The target is the small subunit of assimilatory nitrite reductase [NAD(P)H] from Planctomycetota, or possibly one domain of it.

Target sequence: MKGKHWVRLLPTNALAPGAAKYVEAGGLELAAFHLSDPDRFVVTANSCPHAGGNLAAGQVEGREVTCPWHCWKFDLDNGRCTLSETVQLRRYEARVEGGFIWARLDQPLPPGPPNAEGPS

Starting minibinder: NEIARLLSQMPPEDQRDFQEEHRQYRRRHARPVDPENPYVREYDVRGEPERTLRMLRSFLRRYRAAGGHLARRQQ

Modelled complex:
Amino acid sequence: MKGKHWVRLLPTNALAPGAAKYVEAGGLELAAFHLSDPDRFVVTANSCPHAGGNLAAGQVEGREVTCPWHCWKFDLDNGRCTLSETVQLRRYEARVEGGFIWARLDQPLPPGPPNAEGPS
Amino acid sequence: NEIARLLSQMPPEDQRDFQEEHRQYRRRHARPVDPENPYVREYDVRGEPERTLRMLRSFLRRYRAAGGHLARRQQ
């Protein structure tokens, strides 16, 4: 990855499928997730936007993480929450290069479309 | 969820004090993982939820010892 906006985080083999890790980088607390179906990596803010819970310690099922503090659930592909239309999980663009996960930390991704009602 | 039940024993302002204590704990215990980029640091979550429960129970003991029901007179 080129450019000062991209930060090298973790080797891909440091994060097993279905796992999450806390990473502090670029002055930010981040959570990195290894998802399956398809095989991919997602990088988000680590602090749950509800009340600051540690999302890297949350339960990951499919493409969803459950915050371990108040059990709010967030879709990792679009950042949307099942319990709130206004609370969204901040996500960062992530790429794999040279066996490492990279993230673009200077420009968070926009909120994704609603899961249940999709842009169909 | 035991973390949520314990947190709910405190008013929101005191819950925010625990949130800050936990954030500071993560910052203190995160370690560099890449010698070429030492600004990237990792905090090991394999001990969760048990680590957070231990921290929260310790916090609640201190909170109660300091007169916990007295948010207006909190020291």

All structures and binding outcomes here are computer predictions, not laboratory measurements.

## Design 1: R26K+Y39D+G47N

R26K+Y39D+G47N scores above the starting design and becomes the template for further substitutions. In the binder's second helix, K26 still packs against target Y22 but gives up the salt bridge R26 made to target E29. Loop residue 39 only grazes target E24 and A25, before and after, and position 47 makes no stable contact. These contacts don't explain the gain.

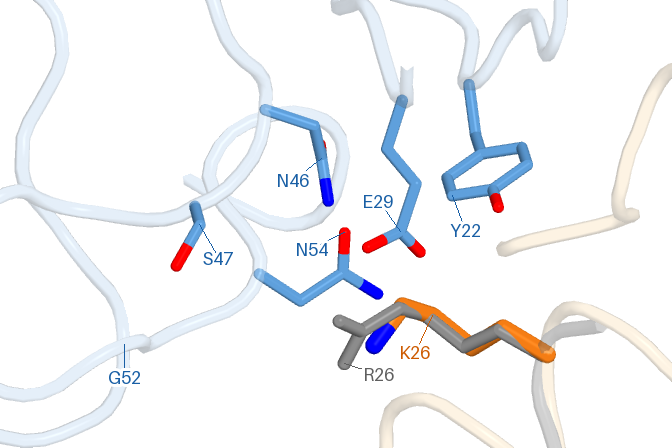
R26K near target Y22, E29 and N54, with the old side chain in gray, the new one in orange and target residues in blue. Dashes in these pictures mark polar contacts in a single prediction; some don't hold up in repeat predictions, and the text doesn't count them.

## Design 2: D39E

D39E scores level with the template, which stays as it is. The extra methylene preserves the negative charge, and the residue still just brushes target E24 and A25.

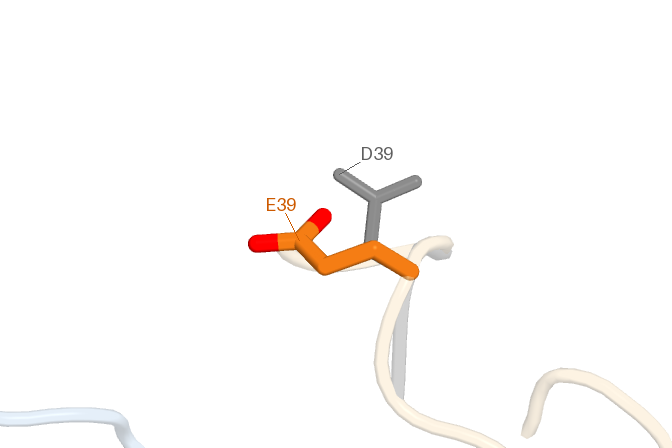
D39E, with no target residue near enough to draw.

## Design 3: R23M

With R23M, the score is essentially unchanged, and the substitution is not kept. Methionine rests against target E29 as arginine did, while binder Q19 picks up target A51 and binder R27 hydrogen-bonds to the backbone of target G27. A positive charge seems optional at this helix position.

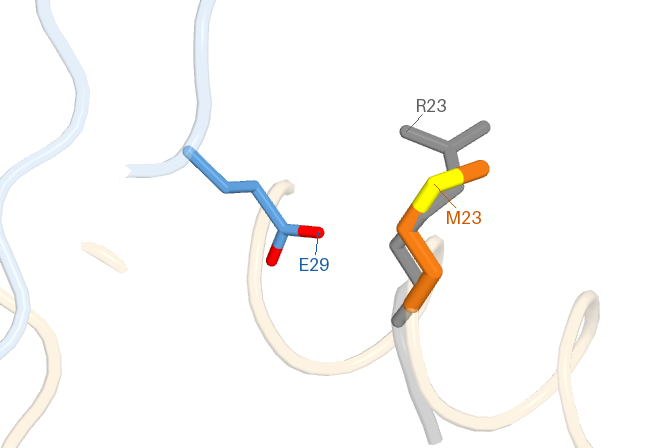
R23M beside target E29.

## Design 4: R41Q+V45A

R41Q+V45A falls far below the template. R41, in the binder's strand, had paired backbone to backbone with target E24, and loop residue V45 had covered target A56 and A57. The new complex cannot be modelled with confidence. Alanine offers less hydrophobic surface and glutamine has no charge to complement E24, so either could be responsible.

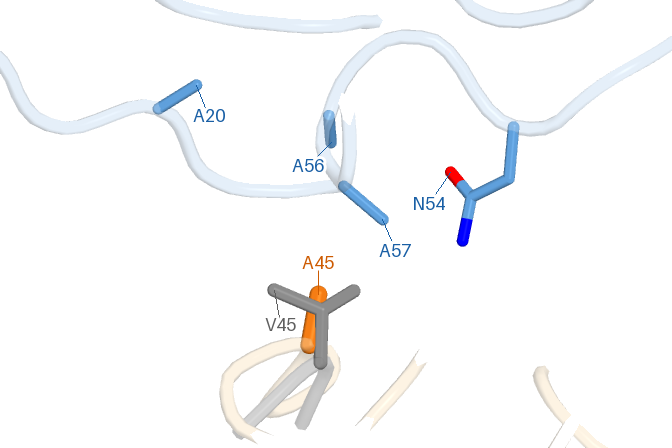
V45A near target A20, N54, A56 and A57.

## Design 5: A4G

A4G scores about the same and is set aside. This first-helix residue loses its packing against target H70 but retains its backbone hydrogen bond to target W69. That bond needs no side chain, which may be why the methyl group is dispensable.

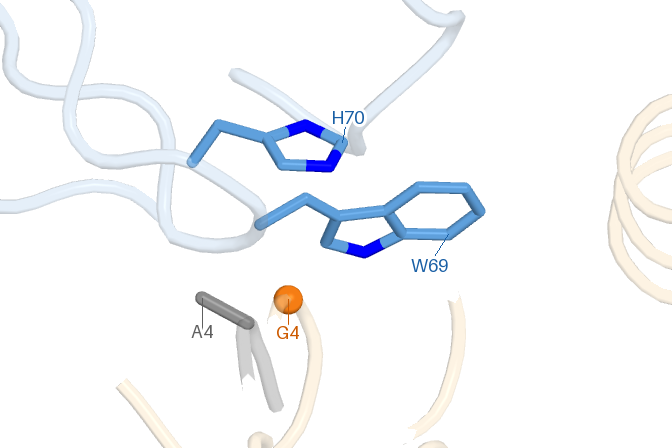
A4G next to target W69 and H70.

## Design 6: Q19A

Q19A scores far above the template and replaces it. Glutamine, in the second helix, lay against target G52 and W69, whereas alanine touches only the tryptophan. Elsewhere, binder Q15 gains a hydrogen bond to target H70, and binder A4 stops packing on that histidine. A small, helix-favoring side chain plausibly lets the helix settle better against this target loop, without a polar amide to accommodate.

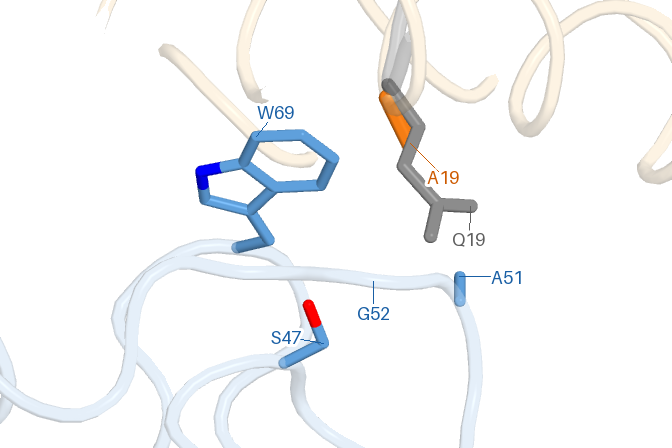
Q19A with target S47, A51, G52 and W69.

## Design 7: A19F+Y43D

The pair A19F+Y43D lands far below the template. F19 reaches target A51 as well as W69, putting bulk back where trimming had helped. In the strand, D43 still contacts target Y22 and adds a backbone hydrogen bond to it, but the pairing of two aromatic rings is gone. Crowding at 19, the missing ring at 43, or both could account for the drop.

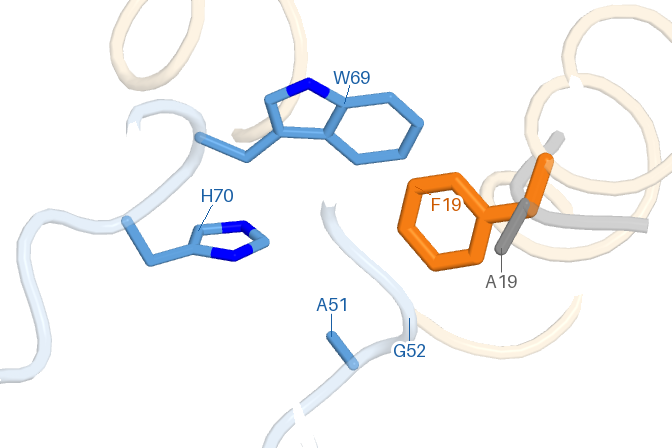
A19F among target A51, G52, W69 and H70.

## Design 8: I3R+D39F

I3R+D39F scores below the template. In the first helix, I3 packed on target W69, while arginine lies against target P68 instead. F39 remains at the fringe, like every residue tried there. Losing hydrophobic cover for the tryptophan is the likelier cause, though the substitutions were not tested separately.

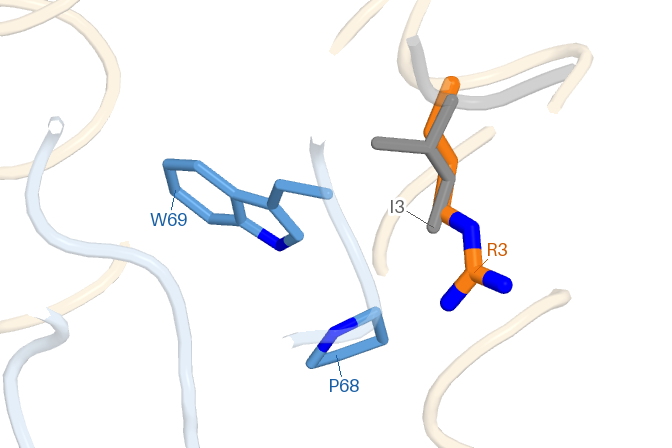
I3R near target P68 and W69.

## Design 9: A4V+E42Q

A4V+E42Q roughly ties the template and is not adopted. V4 packs on target H70 but loses the backbone bond to W69, and binder N1 lets go of target C71. In the strand, Q42 forfeits glutamate's salt bridge to target K21 and only skims the surface. That bridge looks expendable, unless V4 is compensating.

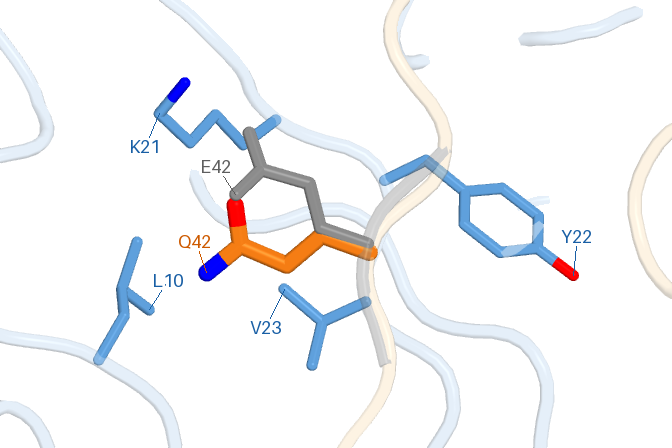
E42Q with target L10, K21, Y22 and V23.

## Design 10: R16P+E48Y

For R16P+E48Y, the score is far below the template's. E48 touched target A57, and tyrosine extends this loop contact to target N54, P68 and W69, hydrogen-bonding to the last. However, binder V45 loses target A56. Position 16 has no lasting target contact, but it lies within the second helix, where proline cannot donate a backbone hydrogen bond. A distorted helix could outweigh the new contacts, or the tyrosine may itself fit poorly.

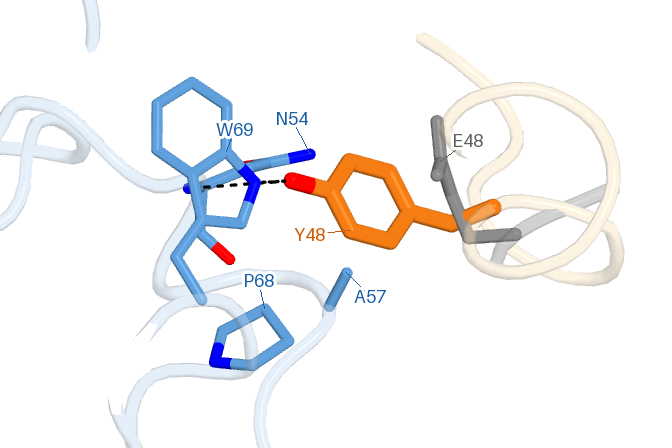
E48Y amid target N54, A57, P68 and W69.

## Design 11: L7H+E42I

L7H+E42I comes in below the template. In the first helix, H7 keeps leucine's contact with target W69 and adds H70, but the hydrogen bond from binder Q15 to H70 disappears. I42 packs on target L10 and K21 without the salt bridge, and binder R23 loses its bridge to target E29. A polar histidine may be a poorer partner for the tryptophan, though I42 could share the blame.

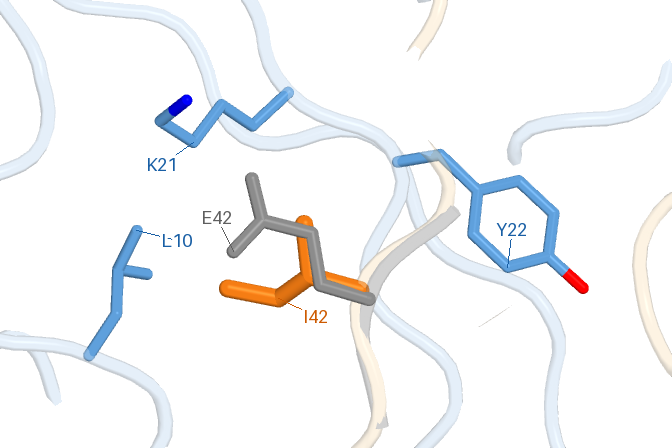
E42I beside target L10, K21 and Y22.

## Design 12: L7K+F18L

L7K+F18L scores far below the template, and no reliable binding arrangement emerges. Both original residues packed on target W69, one from each of the first two helices. Introducing a charge and removing an aromatic ring probably undoes the hydrophobic cradle around that tryptophan.

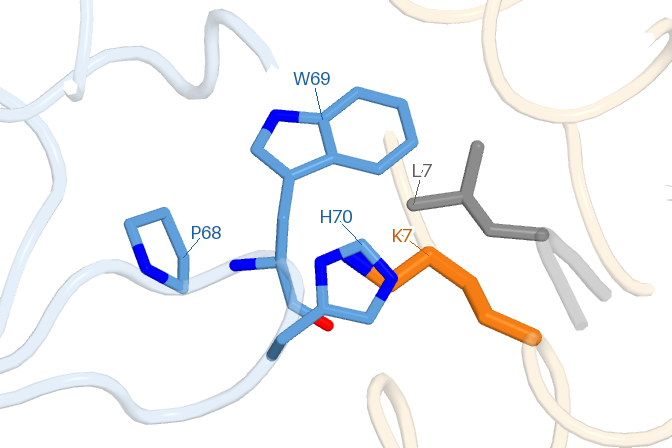
L7K near target P68, W69 and H70.

## Design 13: E42V+S58D

E42V+S58D rises above the template and takes its place. V42 packs against target K21 without a salt bridge, and binder R27 gains one with target E29. Position 58, in the third helix, has no steady contact as either residue. Valine suits a strand and can rest on lysine's aliphatic stem, but the similar isoleucine appeared in a design that scored lower, so the credit cannot go to valine alone.

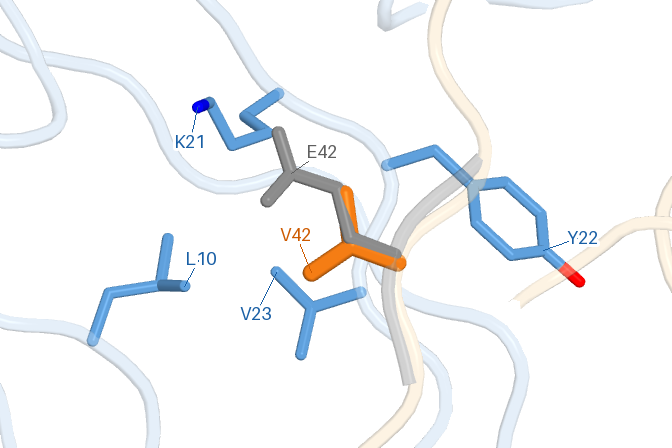
E42V with target L10, K21, Y22 and V23.

## Design 14: D34T+R41Y+Y43K

D34T+R41Y+Y43K drops far below the template. Loop residue T34 loses the salt bridge to target R8, as does nearby binder E36. Y41 keeps the backbone pairing with target E24 but not the salt bridge, and K43 meets target Y22 without an aromatic ring. At target E29, binder K26 takes over from R27. New contacts from binder A30 and V33 apparently cannot offset the losses.

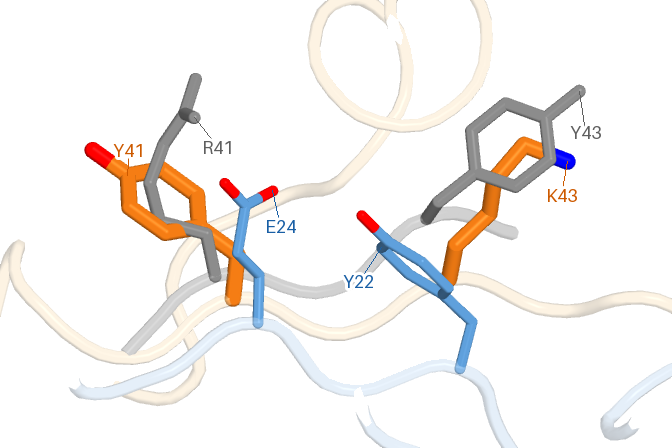
R41Y and Y43K opposite target Y22 and E24.

## Design 15: N1V+V42F

N1V+V42F scores below the template. At the binder's N-terminus, asparagine hydrogen-bonded to the backbone of target P68 and packed on C71; valine does neither. F42 leaves target K21 and barely reaches Y22, and binder R27 loses its bridge to target E29. Both positions shed contacts, so either may contribute.

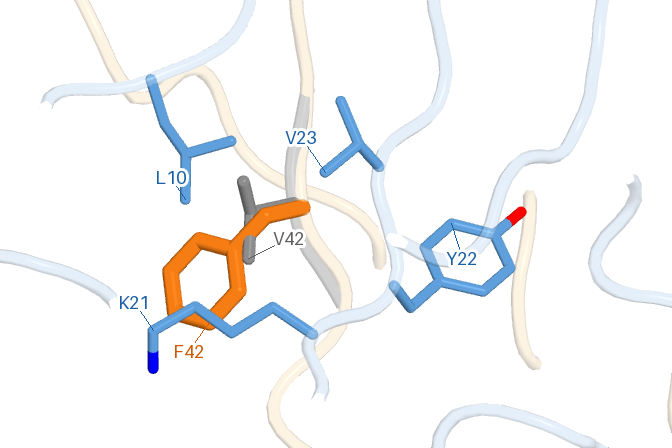
V42F near target L10, K21, Y22 and V23.

## Design 16: L70P

L70P leaves the score about where it was and is not carried forward. Neither residue holds a contact with the target, and this loop near the binder's C-terminus presumably tolerates proline better than a helix would.

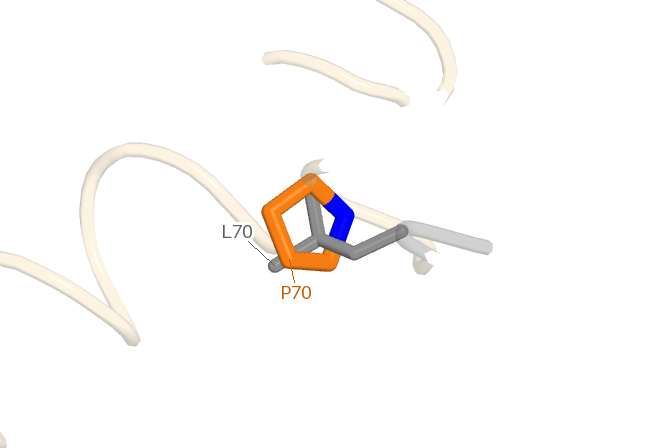
L70P, with no target residue close enough to show.

## The best design

Design 13 is the best overall and scores far above the start, with a confidently predicted interface. It carries Q19A+R26K+Y39D+E42V+G47N+S58D.

Final sequence: NEIARLLSQMPPEDQRDFAEEHRQYKRRHARPVDPENPDVRVYDVRNEPERTLRMLRDFLRRYRAAGGHLARRQQ

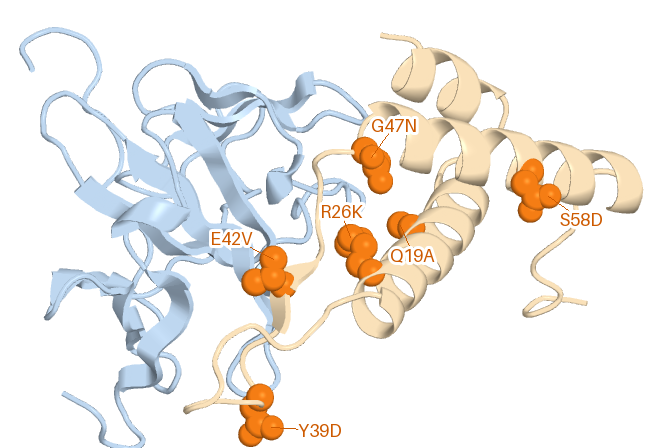
The final complex, with the target in pale blue, the binder in pale orange and side chains that differ from the start as orange spheres.

## What this target wants

The predictions favor a hydrophobic cradle for target W69, built from binder I3, L7, F18 and A19, with H22 alongside. Position 19 does best when small, and alanine there is the only gain traced to a single substitution. On the rim, binder N1 and Q15 supply hydrogen bonds to target P68 and H70.

They also favor a binder strand laid along target K21 to E24, with R41 pairing with E24, a compact valine against K21 and aromatic Y43 against Y22. Beyond it, binder V45 covers target A56 and A57. Complementary charges complete the modelled interface: binder D34 and E36 face target R8, while binder R23 and R27 face target E29. Binder positions 4, 23, 39 and 70 tolerate the single substitutions tried.

The changes to avoid are polar or charged residues at 3 and 7, bulk at 19 or 42, proline within the second helix, and removal of N1, F18, D34, R41, Y43 or V45. These warnings rest largely on combined substitutions, so each is an inference. Extra contacts alone do not ensure stronger predicted binding.